The target is an aminopeptidase from Ktedonobacter sp.

Target sequence: MQDIRIERWARTLVHYSLYIKAGDTVAIHATPLAAPLVEAVYRELLSVGAHPLPFIELESLEEILLREGNEQQLTKKSFVLAAAVEQCDARLFIASRSNTKALSSIKPERVSTRRKAFRDIYQISQKREQAGKFRWSSTLYPTTAYAQDAEMSLHNFEEFVFSVGR

Starting binder sequence: MFFFSEDELEYKLQSGKRQLKKIEDEAKELAKEKGDEKTYKIIKELMKEFYEAIDKDPEKAMFLFMLIRTEFELFPAN

Structure prediction before any mutation:
């Protein structure tokens, strides 16, 4: 189903937030929960002649790695992500989690070790942004977990985000 | 709440803070063009909360920044 507000949202992200041009490579980071927006962004990127590069991941995979991974697995850098960060013209982060507290029972040291392994990758993106070669934006797709963090029902949170009836 | 290292979170928050003045100015102009002050006022309230949170609760500040971005991005469509 296409919601006209989602289509307008995607056009804003592509044209006003990221100012994507033909030939740009654009990484899209999300979970399947944001599928309607991911699809709208993907279509809009194709329509302007850009090259979308999706990174759509299940939320549970990071939790499984953090619980069950050995030290080598915890610190293994993704060469696919590194290539994307080094070469993409833009990255779009669509925050779309079903459980914002999934990692609360995991030892903080394991979470920190994993996140530190990606530090140099994110330093690359910082340098490229400062050089004018890289753009990023982030947006928040309304989910029950984010509604709970905002202390709202999902329906009211969706109305807050989409401004229904304005 | 978000899966950012402390270094990445700090970087994104400082980058986001630099964006807020432009967002505020553009949202103000959009409110005038549309004759609709409601969304602009919501963005201003979220920005106040962001500035109150940024030094004390960076994850909350990042959540608020993403809400500000989302409201601003949806404003032209309203």
């Amino acid at each position: 189903m296409q919601d006209i507000r989602i289509e307008r949202w995607a056009r804003t992200l592509v044209h006003y937030s990221l100012y994507i041009k033909a030939g740009d490579t654009v990484a899209i980071h999300a979970t399947p929960l944001a599928a309607p927006l991911v699809e709208a962004v993907y279509r809009e990127l194709l329509s302007v002649g850009a090259h979308p590069l999706p990174f759509i991941e299940l939320e549970s995979l990071e939790e499984i790695l953090l619980r069950e991974g050995n030290e080598q697995q915890l610190t293994k850098k993704s060469f696919v992500l590194a290539a994307a960060v080094e070469q993409c013209d833009a990255r779009l982060f669509i925050a779309s989690r079903s459980n914002t507290k999934a990692l609360s029972s995991i030892k903080p040291e394991r979470v920190s070790t994993r996140r530190k392994a990606f530090r140099d990758i994110y330093q690359i993106s910082q340098k490229r942004e400062q050089a004018g070669k890289f753009r990023w934006s982030s947006t928040l797709y309304p989910t029950t977990a984010y509604a709970q963090d905002a202390e709202m029902s999902l329906h009211n949170f969706e109305e807050f985000v989409f401004s229904v009836g304005r | 709440m978000f899966f950012f290292s402390e270094d990445e979170l700090e970087y994104k928050l400082q980058s986001g803070k630099r964006q807020l003045k432009k967002i505020e100015d553009e949202a103000k102009e959009l409110a005038k063009e549309k004759g609709d002050e409601k969304t602009y006022k919501i963005i201003k309230e979220l920005m106040k909360e962001f500035y109150e949170a940024i030094d004390k609760d960076p994850e909350k500040a990042m959540f608020l920044f993403m809400l500000i971005r989302t409201e601003f991005e949806l404003f032209p469509a309203n």

All structures and binding changes here come from a model's prediction of each variant's interface, not from measurement.

Trial 1 is M1H/D7Y/T70S/E73K. The binder's Met1 rests on target Thr100, and Asp7 in helix 1 forms a salt bridge with target Arg119. In helix 3, Thr70 hydrogen-bonds to target Thr139 and the Leu140 backbone, and Glu73 to target Trp9, Ser17, Ser137 and Thr139. The variant comes out behind in the prediction. The model cannot place it reliably, perhaps because lysine cannot accept the hydrogen bonds that Glu73 does, though any of the edits could contribute.

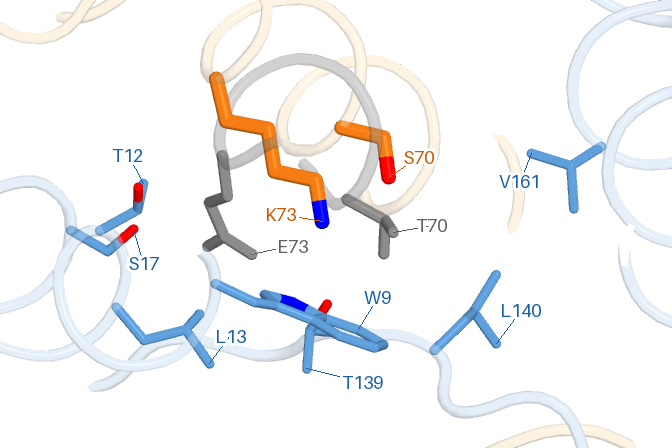
E73K and T70S near target Trp9, Ser17 and Thr139, with old side chains gray, new ones orange and target residues blue. Throughout, dashed lines are the polar contacts of just the one model drawn; only those that persist from model to model count as bonds in the text.

Trial 2, M1Q/L74N, changes the first residue and helix 3's Leu74, which lies against target Trp9, Val161 and Phe162. A predicted gain makes this the working design. Gln1 only grazes target Arg97, while Asn74 keeps the aromatic neighbors and hydrogen-bonds through its backbone to target Ser163. A polar residue seems acceptable here, but neither edit is isolated.

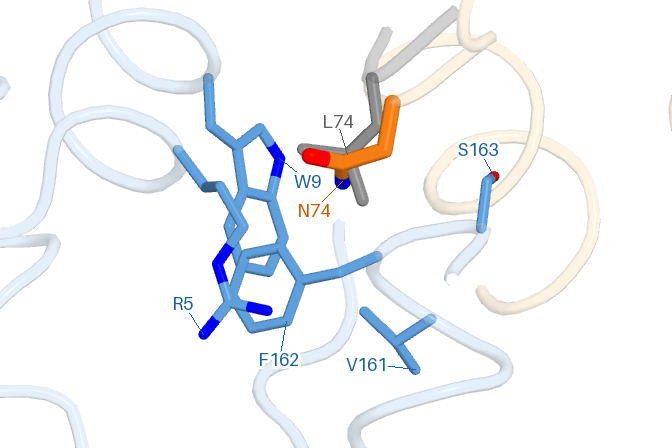
L74N beside target Trp9, Val161, Phe162 and Ser163.

Trial 3, F65Y/M66Q/P76I, falls within helix 3. Phe65 touches target Trp136, Met66 covers target Ala95, Ser138 and Leu140, and Pro76 meets target Ser163 and Arg166. The predicted gain is large, and all three edits are kept. Tyr65 stays on Trp136, Gln66 hydrogen-bonds to Ser138, and Ile76 reaches target Thr12 and Tyr16. A polar partner for the serine and a helix freed of proline may both help.

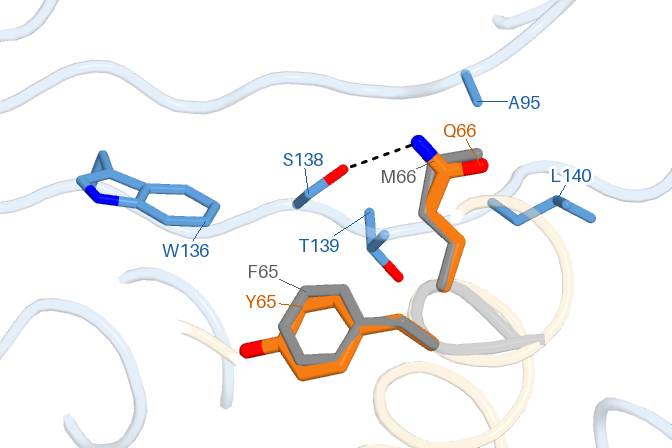
M66Q and F65Y with target Trp136, Ser138 and Leu140.

Trial 4 is F3N/K12M/R69M/E71L. Phe3, in the N-terminal loop, touches target Phe93, and helix 1's Lys12 touches target Phe93 and Trp136. In helix 3, Arg69 hydrogen-bonds to target Ser17 and Ser137, and Glu71 pairs with target Arg166. This set comes out ahead and becomes the working design. Met12 keeps its aromatic neighbors, Leu71 lies on target Phe160 and Val161, and Met69 makes little contact. Asn3 meets target Phe118, while Gln1 gains hydrogen bonds to the backbone of target Ile94 and Ser96. Removing charges from greasy surfaces may outweigh the lost polar bonds.

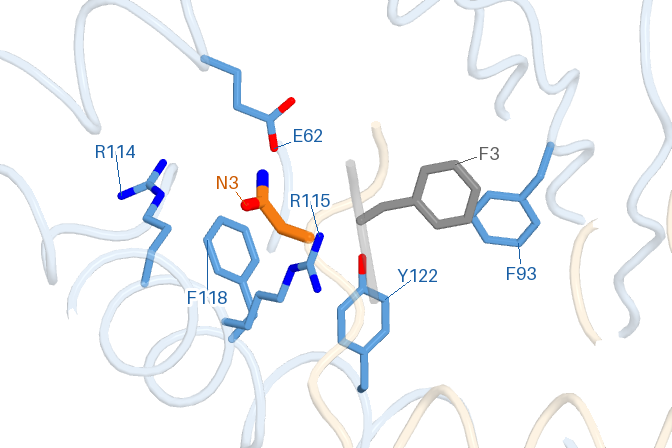
F3N among target Phe93, Arg115 and Phe118.

Trial 5, D7E/Y11W, alters helix 1, where Asp7 pairs with target Arg119 and Tyr11 contacts target Gln126 and Glu129. The prediction is essentially unchanged, so neither edit is kept. Glu7 holds the salt bridge, and Trp11 spreads onto target Tyr122, Ser125 and Trp136. Binder Phe2 and Phe4 lose Tyr122, which may cancel the benefit.

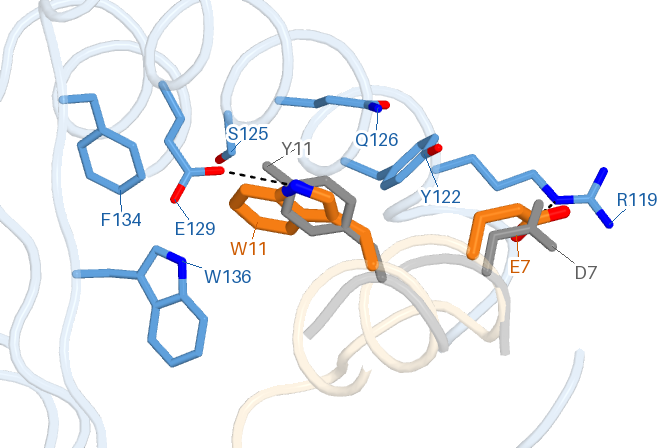
Y11W and D7E with target Arg119, Tyr122, Glu129 and Trp136.

In trial 6, E26D/M62F, helix 1's Glu26 starts out hydrogen-bonded to target Tyr16, and helix 3's Met62 has no consistent partner. The variant draws level with the working design, which stays. Asp26 preserves the bond and Phe62 reaches target Trp136, apparently adding little.

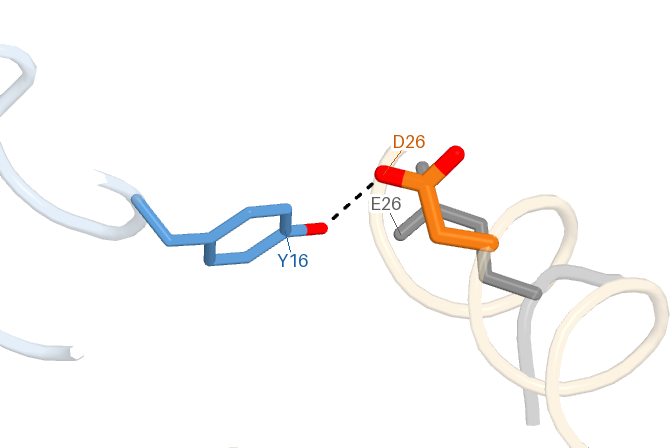
E26D next to target Tyr16.

Trial 7 is M12L/E26F/Q66K/E73L. Met12 sits on target Phe93 and Trp136, while the other three supply hydrogen bonds: Glu26 to target Tyr16, Gln66 to target Ser138, and Glu73 to target Trp9 and Thr139. The variant falls far behind in the prediction. Leu12 loses Phe93, and all those hydrogen bonds disappear. Leu73 still fits against target Thr12 and Leu13, suggesting that filling space cannot replace polar pairing.

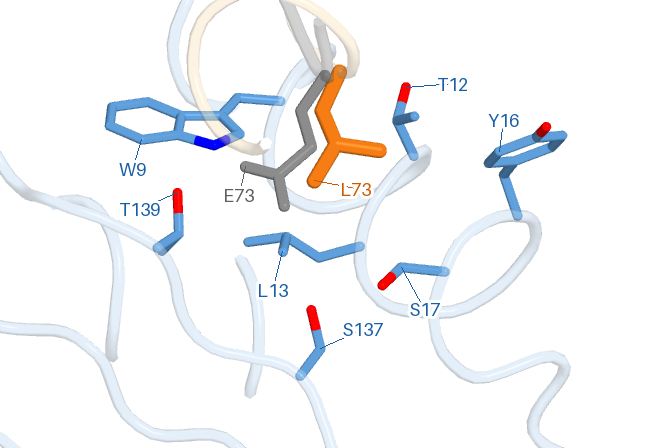
E73L amid target Trp9, Thr12, Leu13, Ser17 and Thr139.

Trial 8 is F4L/D36E/L67A/N78R. Phe4 touches target Phe93 and Tyr122, and helix 3's Leu67 touches target Phe157 and Phe160. Loop residue Asp36 bonds to the backbone of target Gly165, and terminal Asn78 to target Arg166 and the Phe162 and Val164 backbone. There is no clear predicted change, and the edits are dropped. Arg78 retains the backbone bonds but brings like charge near Arg166, and the other three mostly lose contact. The contacts do not explain this tolerance.

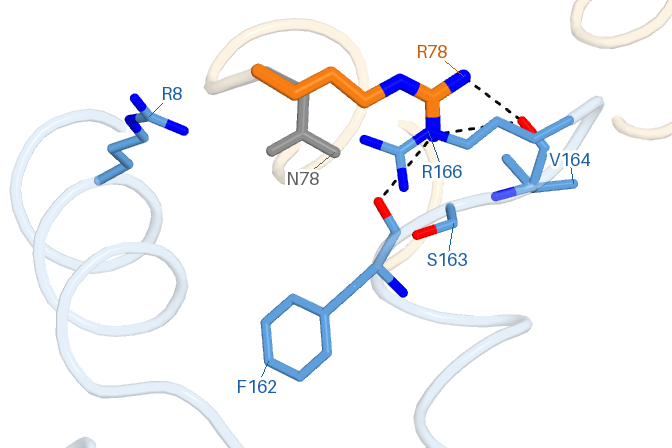
N78R near target Phe162, Val164 and Arg166.

Trial 9, D7E/Y11W/E26D/F72T, revisits the helix 1 residues facing target Arg119, Glu129 and Tyr16, and changes helix 3's Phe72, which also leans on Tyr16. The result is a predicted gain, and all four carry forward. Glu7, Trp11 and Asp26 repeat their earlier contacts, binder Ser15 hydrogen-bonds to target Glu129 and Trp136, and Thr72 hardly reaches Tyr16. Since the first three gave no gain before, either the smaller residue at 72 or the combination may be responsible.

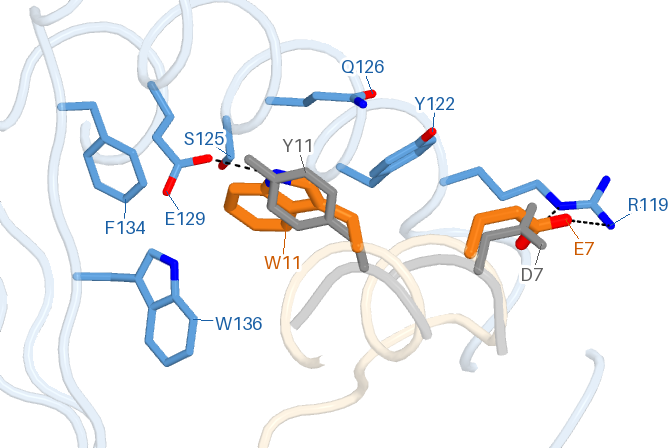
Y11W and D7E facing target Arg119, Tyr122, Gln126 and Glu129.

Trial 10, F4Y/T39Y, replaces Phe4, on target Phe93, and helix 2's Thr39, which touches target Val164 and bonds to the Gly165 backbone. It comes out behind. Tyr4 trades Phe93 for a backbone bond to target Arg115, Tyr39 keeps only Val164, and binder Gln1 loses hydrogen bonds. Both regions appear loosened.

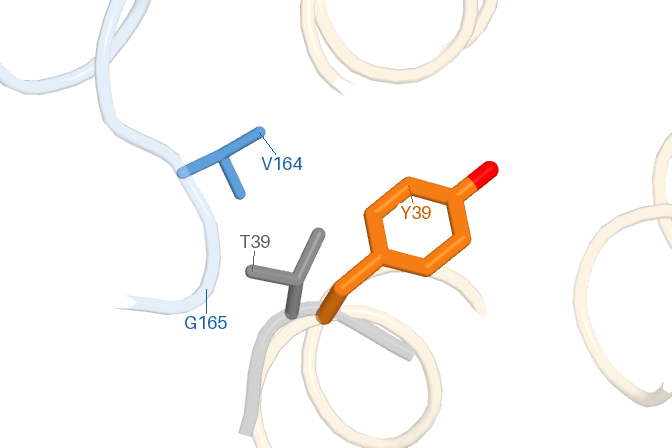
T39Y beside target Val164 and Gly165.

Trial 11 is F2I/G16W/K22N. Phe2 lies across target His29, Phe93 and Ala95. In helix 1, Gly16 brushes target Trp136, and Lys22 brushes target Tyr16 and Tyr19. A predicted loss follows. Trp16 adds little, Asn22 has no lasting partner, and Ile2 leaves the target's strands as binder Gln1 loses its backbone partners. The N-terminal loop probably suffers most.

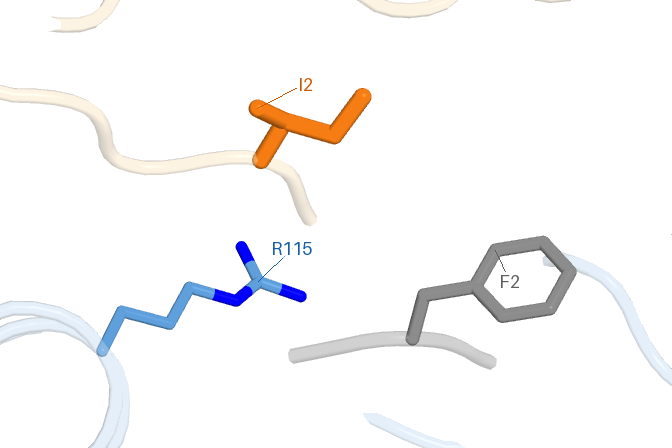
F2I near target Arg115, with the old binder laid onto the new pose.

Trial 12 is F4R/W11K/M12V/N78W. Phe4 and Met12 share target Phe93, Trp11 spans the target helix from Tyr122 to Glu129, and Asn78 bonds to the backbone of target Phe162 and Val164. The prediction puts this variant behind. Arg4 and Val12 leave Phe93, and Lys11 only skims target Gln126. Trp78 finds target Ile4, Arg5, Arg8 and Arg166, apparently too little to repay the lost packing and bonds.

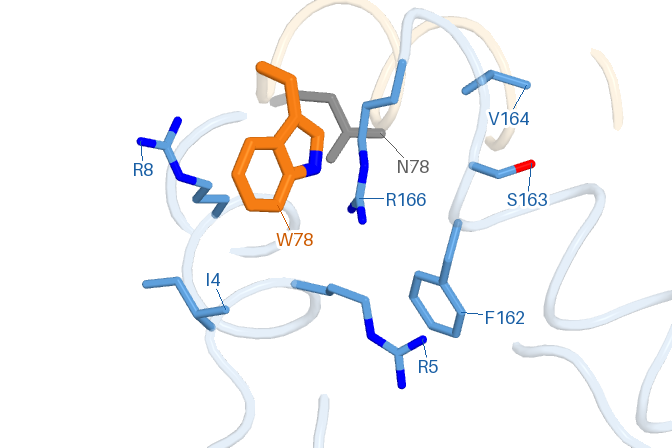
N78W among target Ile4, Arg5, Arg8 and Arg166.

Trial 13, Q1M/M12K/Y65F/I76P, restores four starting residues. Gln1 bonds to target Ile94 and Ser96, Met12 and Tyr65 touch target Trp136, and Ile76 lies on target Thr12 and Tyr16. The predicted loss is large. Lys12 and Phe65 keep their neighbors, but Met1 shifts toward target Tyr146 and Pro76 abandons both partners. Weakening both ends of the binder plausibly explains the drop.

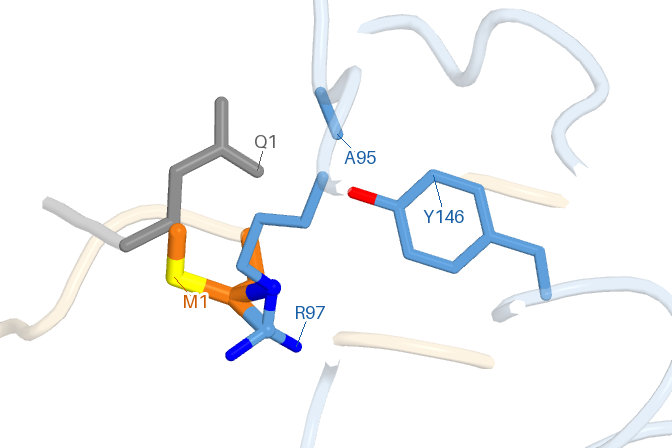
Q1M near target Ala95, Arg97 and Tyr146, with the old binder superposed on the new pose.

Trial 14, F4I/F75V, shrinks Phe4, on target Phe93, and helix 3's Phe75, on target Val164 and Gly165. It too comes out behind. Ile4 slips off Phe93, while Val75 keeps both neighbors with less bulk. Leucine at position 4 was tolerated earlier, so the lost Phe93 contact may not be the whole cause.

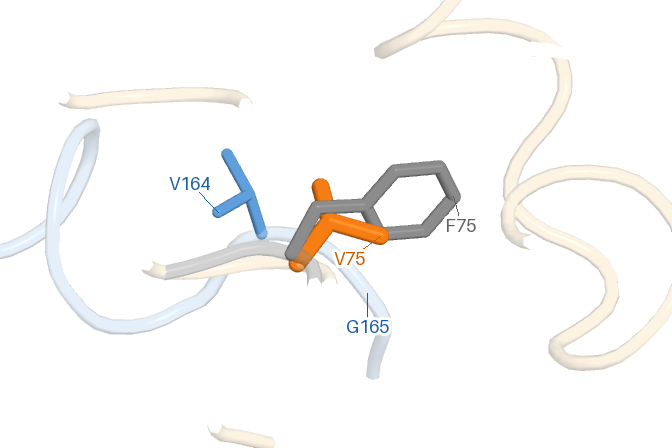
F75V against target Val164 and Gly165.

In trial 15, S5Q/G16W, both old residues make only glancing contact: Ser5 with target Arg115, Arg119 and Tyr122, and Gly16 with target Trp136. The outcome is a predicted loss. Gln5 finds no regular partner, and although Trp16 settles on Trp136, binder Gln1 loses its bonds to the target backbone. The added bulk may shift the binder's seating.

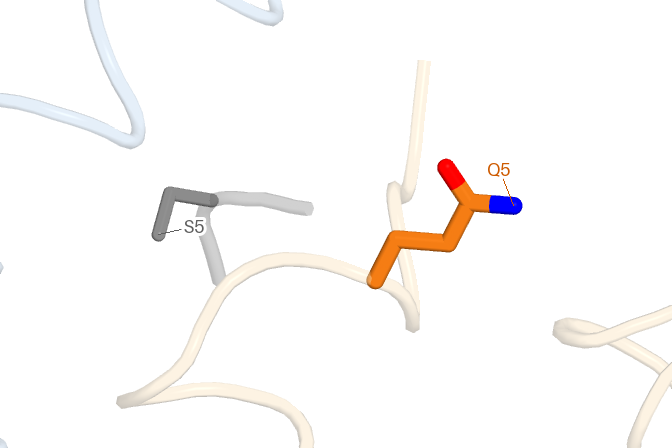
S5Q, with the old binder overlaid on the new pose and no target residue near enough to draw.

Trial 16 is Q1F/Q66M/I76T. Gln1 bonds to target Ile94 and Ser96, Gln66 bonds to target Ser138, and Ile76 touches target Thr12 and Tyr16. The variant trails in the prediction. Phe1 moves to target Tyr146, Met66 packs without a hydrogen bond, and Thr76 loses Tyr16. Greasy replacements seem poor substitutes for the two glutamines.

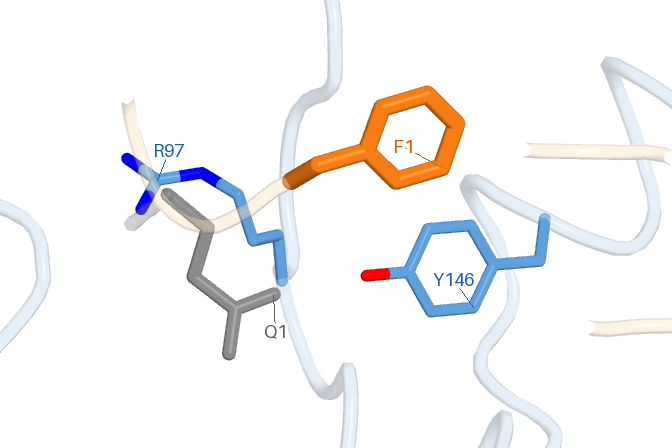
Q1F near target Arg97 and Tyr146, with the old binder laid onto the new pose.

Trial 17, G16Y/D36N, changes Gly16, beside target Trp136, and Asp36, bonded to the backbone of target Gly165. This pair brings a predicted loss. Asn36 keeps the bond and Tyr16 of the binder rests on Trp136, but binder Gln1 again loses hydrogen bonds. Every aromatic tried at position 16 accompanies a loss, though never as the sole edit.

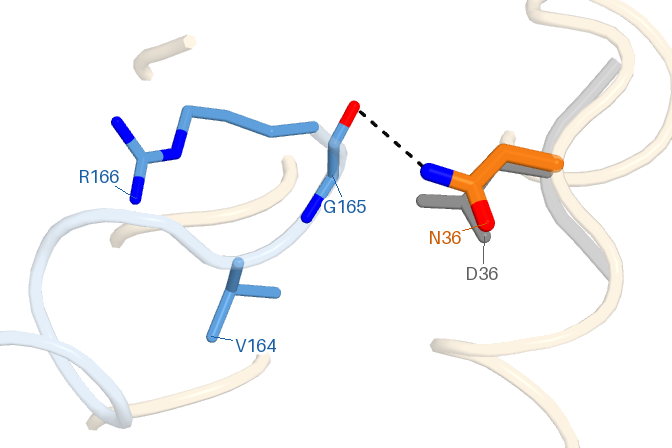
D36N with target Val164, Gly165 and Arg166.

The best design overall is that of trial 9, which also carries the edits of trials 2, 3 and 4. It comes out far ahead of the start, with a confidently predicted interface.

Final binder sequence: QFNFSEEELEWMLQSGKRQLKKIEDDAKELAKEKGDEKTYKIIKELMKEFYEAIDKDPEKAMFLYQLIMTLTENFIAN

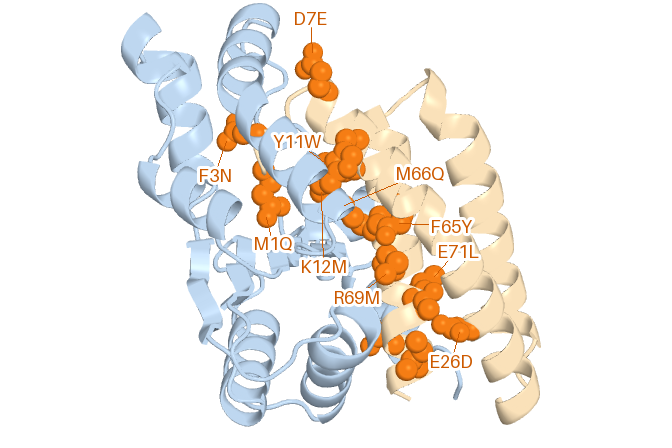
The final complex, with the target pale blue, the binder pale orange and side chains that differ from the start as orange spheres.

The predictions favor a binder that pairs polar groups with this target's polar sites and covers its aromatic ones, although grouped edits leave individual contributions uncertain. In helix 3, that means Gln66 for target Ser138, Thr70 for target Thr139, and Glu73 for target Trp9, Ser17 and Thr139. Hydrophobic side chains at binder positions 71, 75 and 76 cover target Phe160, Val164 and Tyr16, respectively. At the N terminus, the model prefers Gln1 bonded to target Ile94 and Ser96, with Phe2 on target Phe93. Helix 1 needs an acid at 7 for target Arg119, an aromatic hydrogen-bond donor at 11 for target Glu129, and a long nonpolar side chain at 12 for target Phe93 and Trp136. The predictions argue against lysine or leucine at 73, proline at 76, aromatics at 16, and edits that pull the N-terminal loop off the target's strands.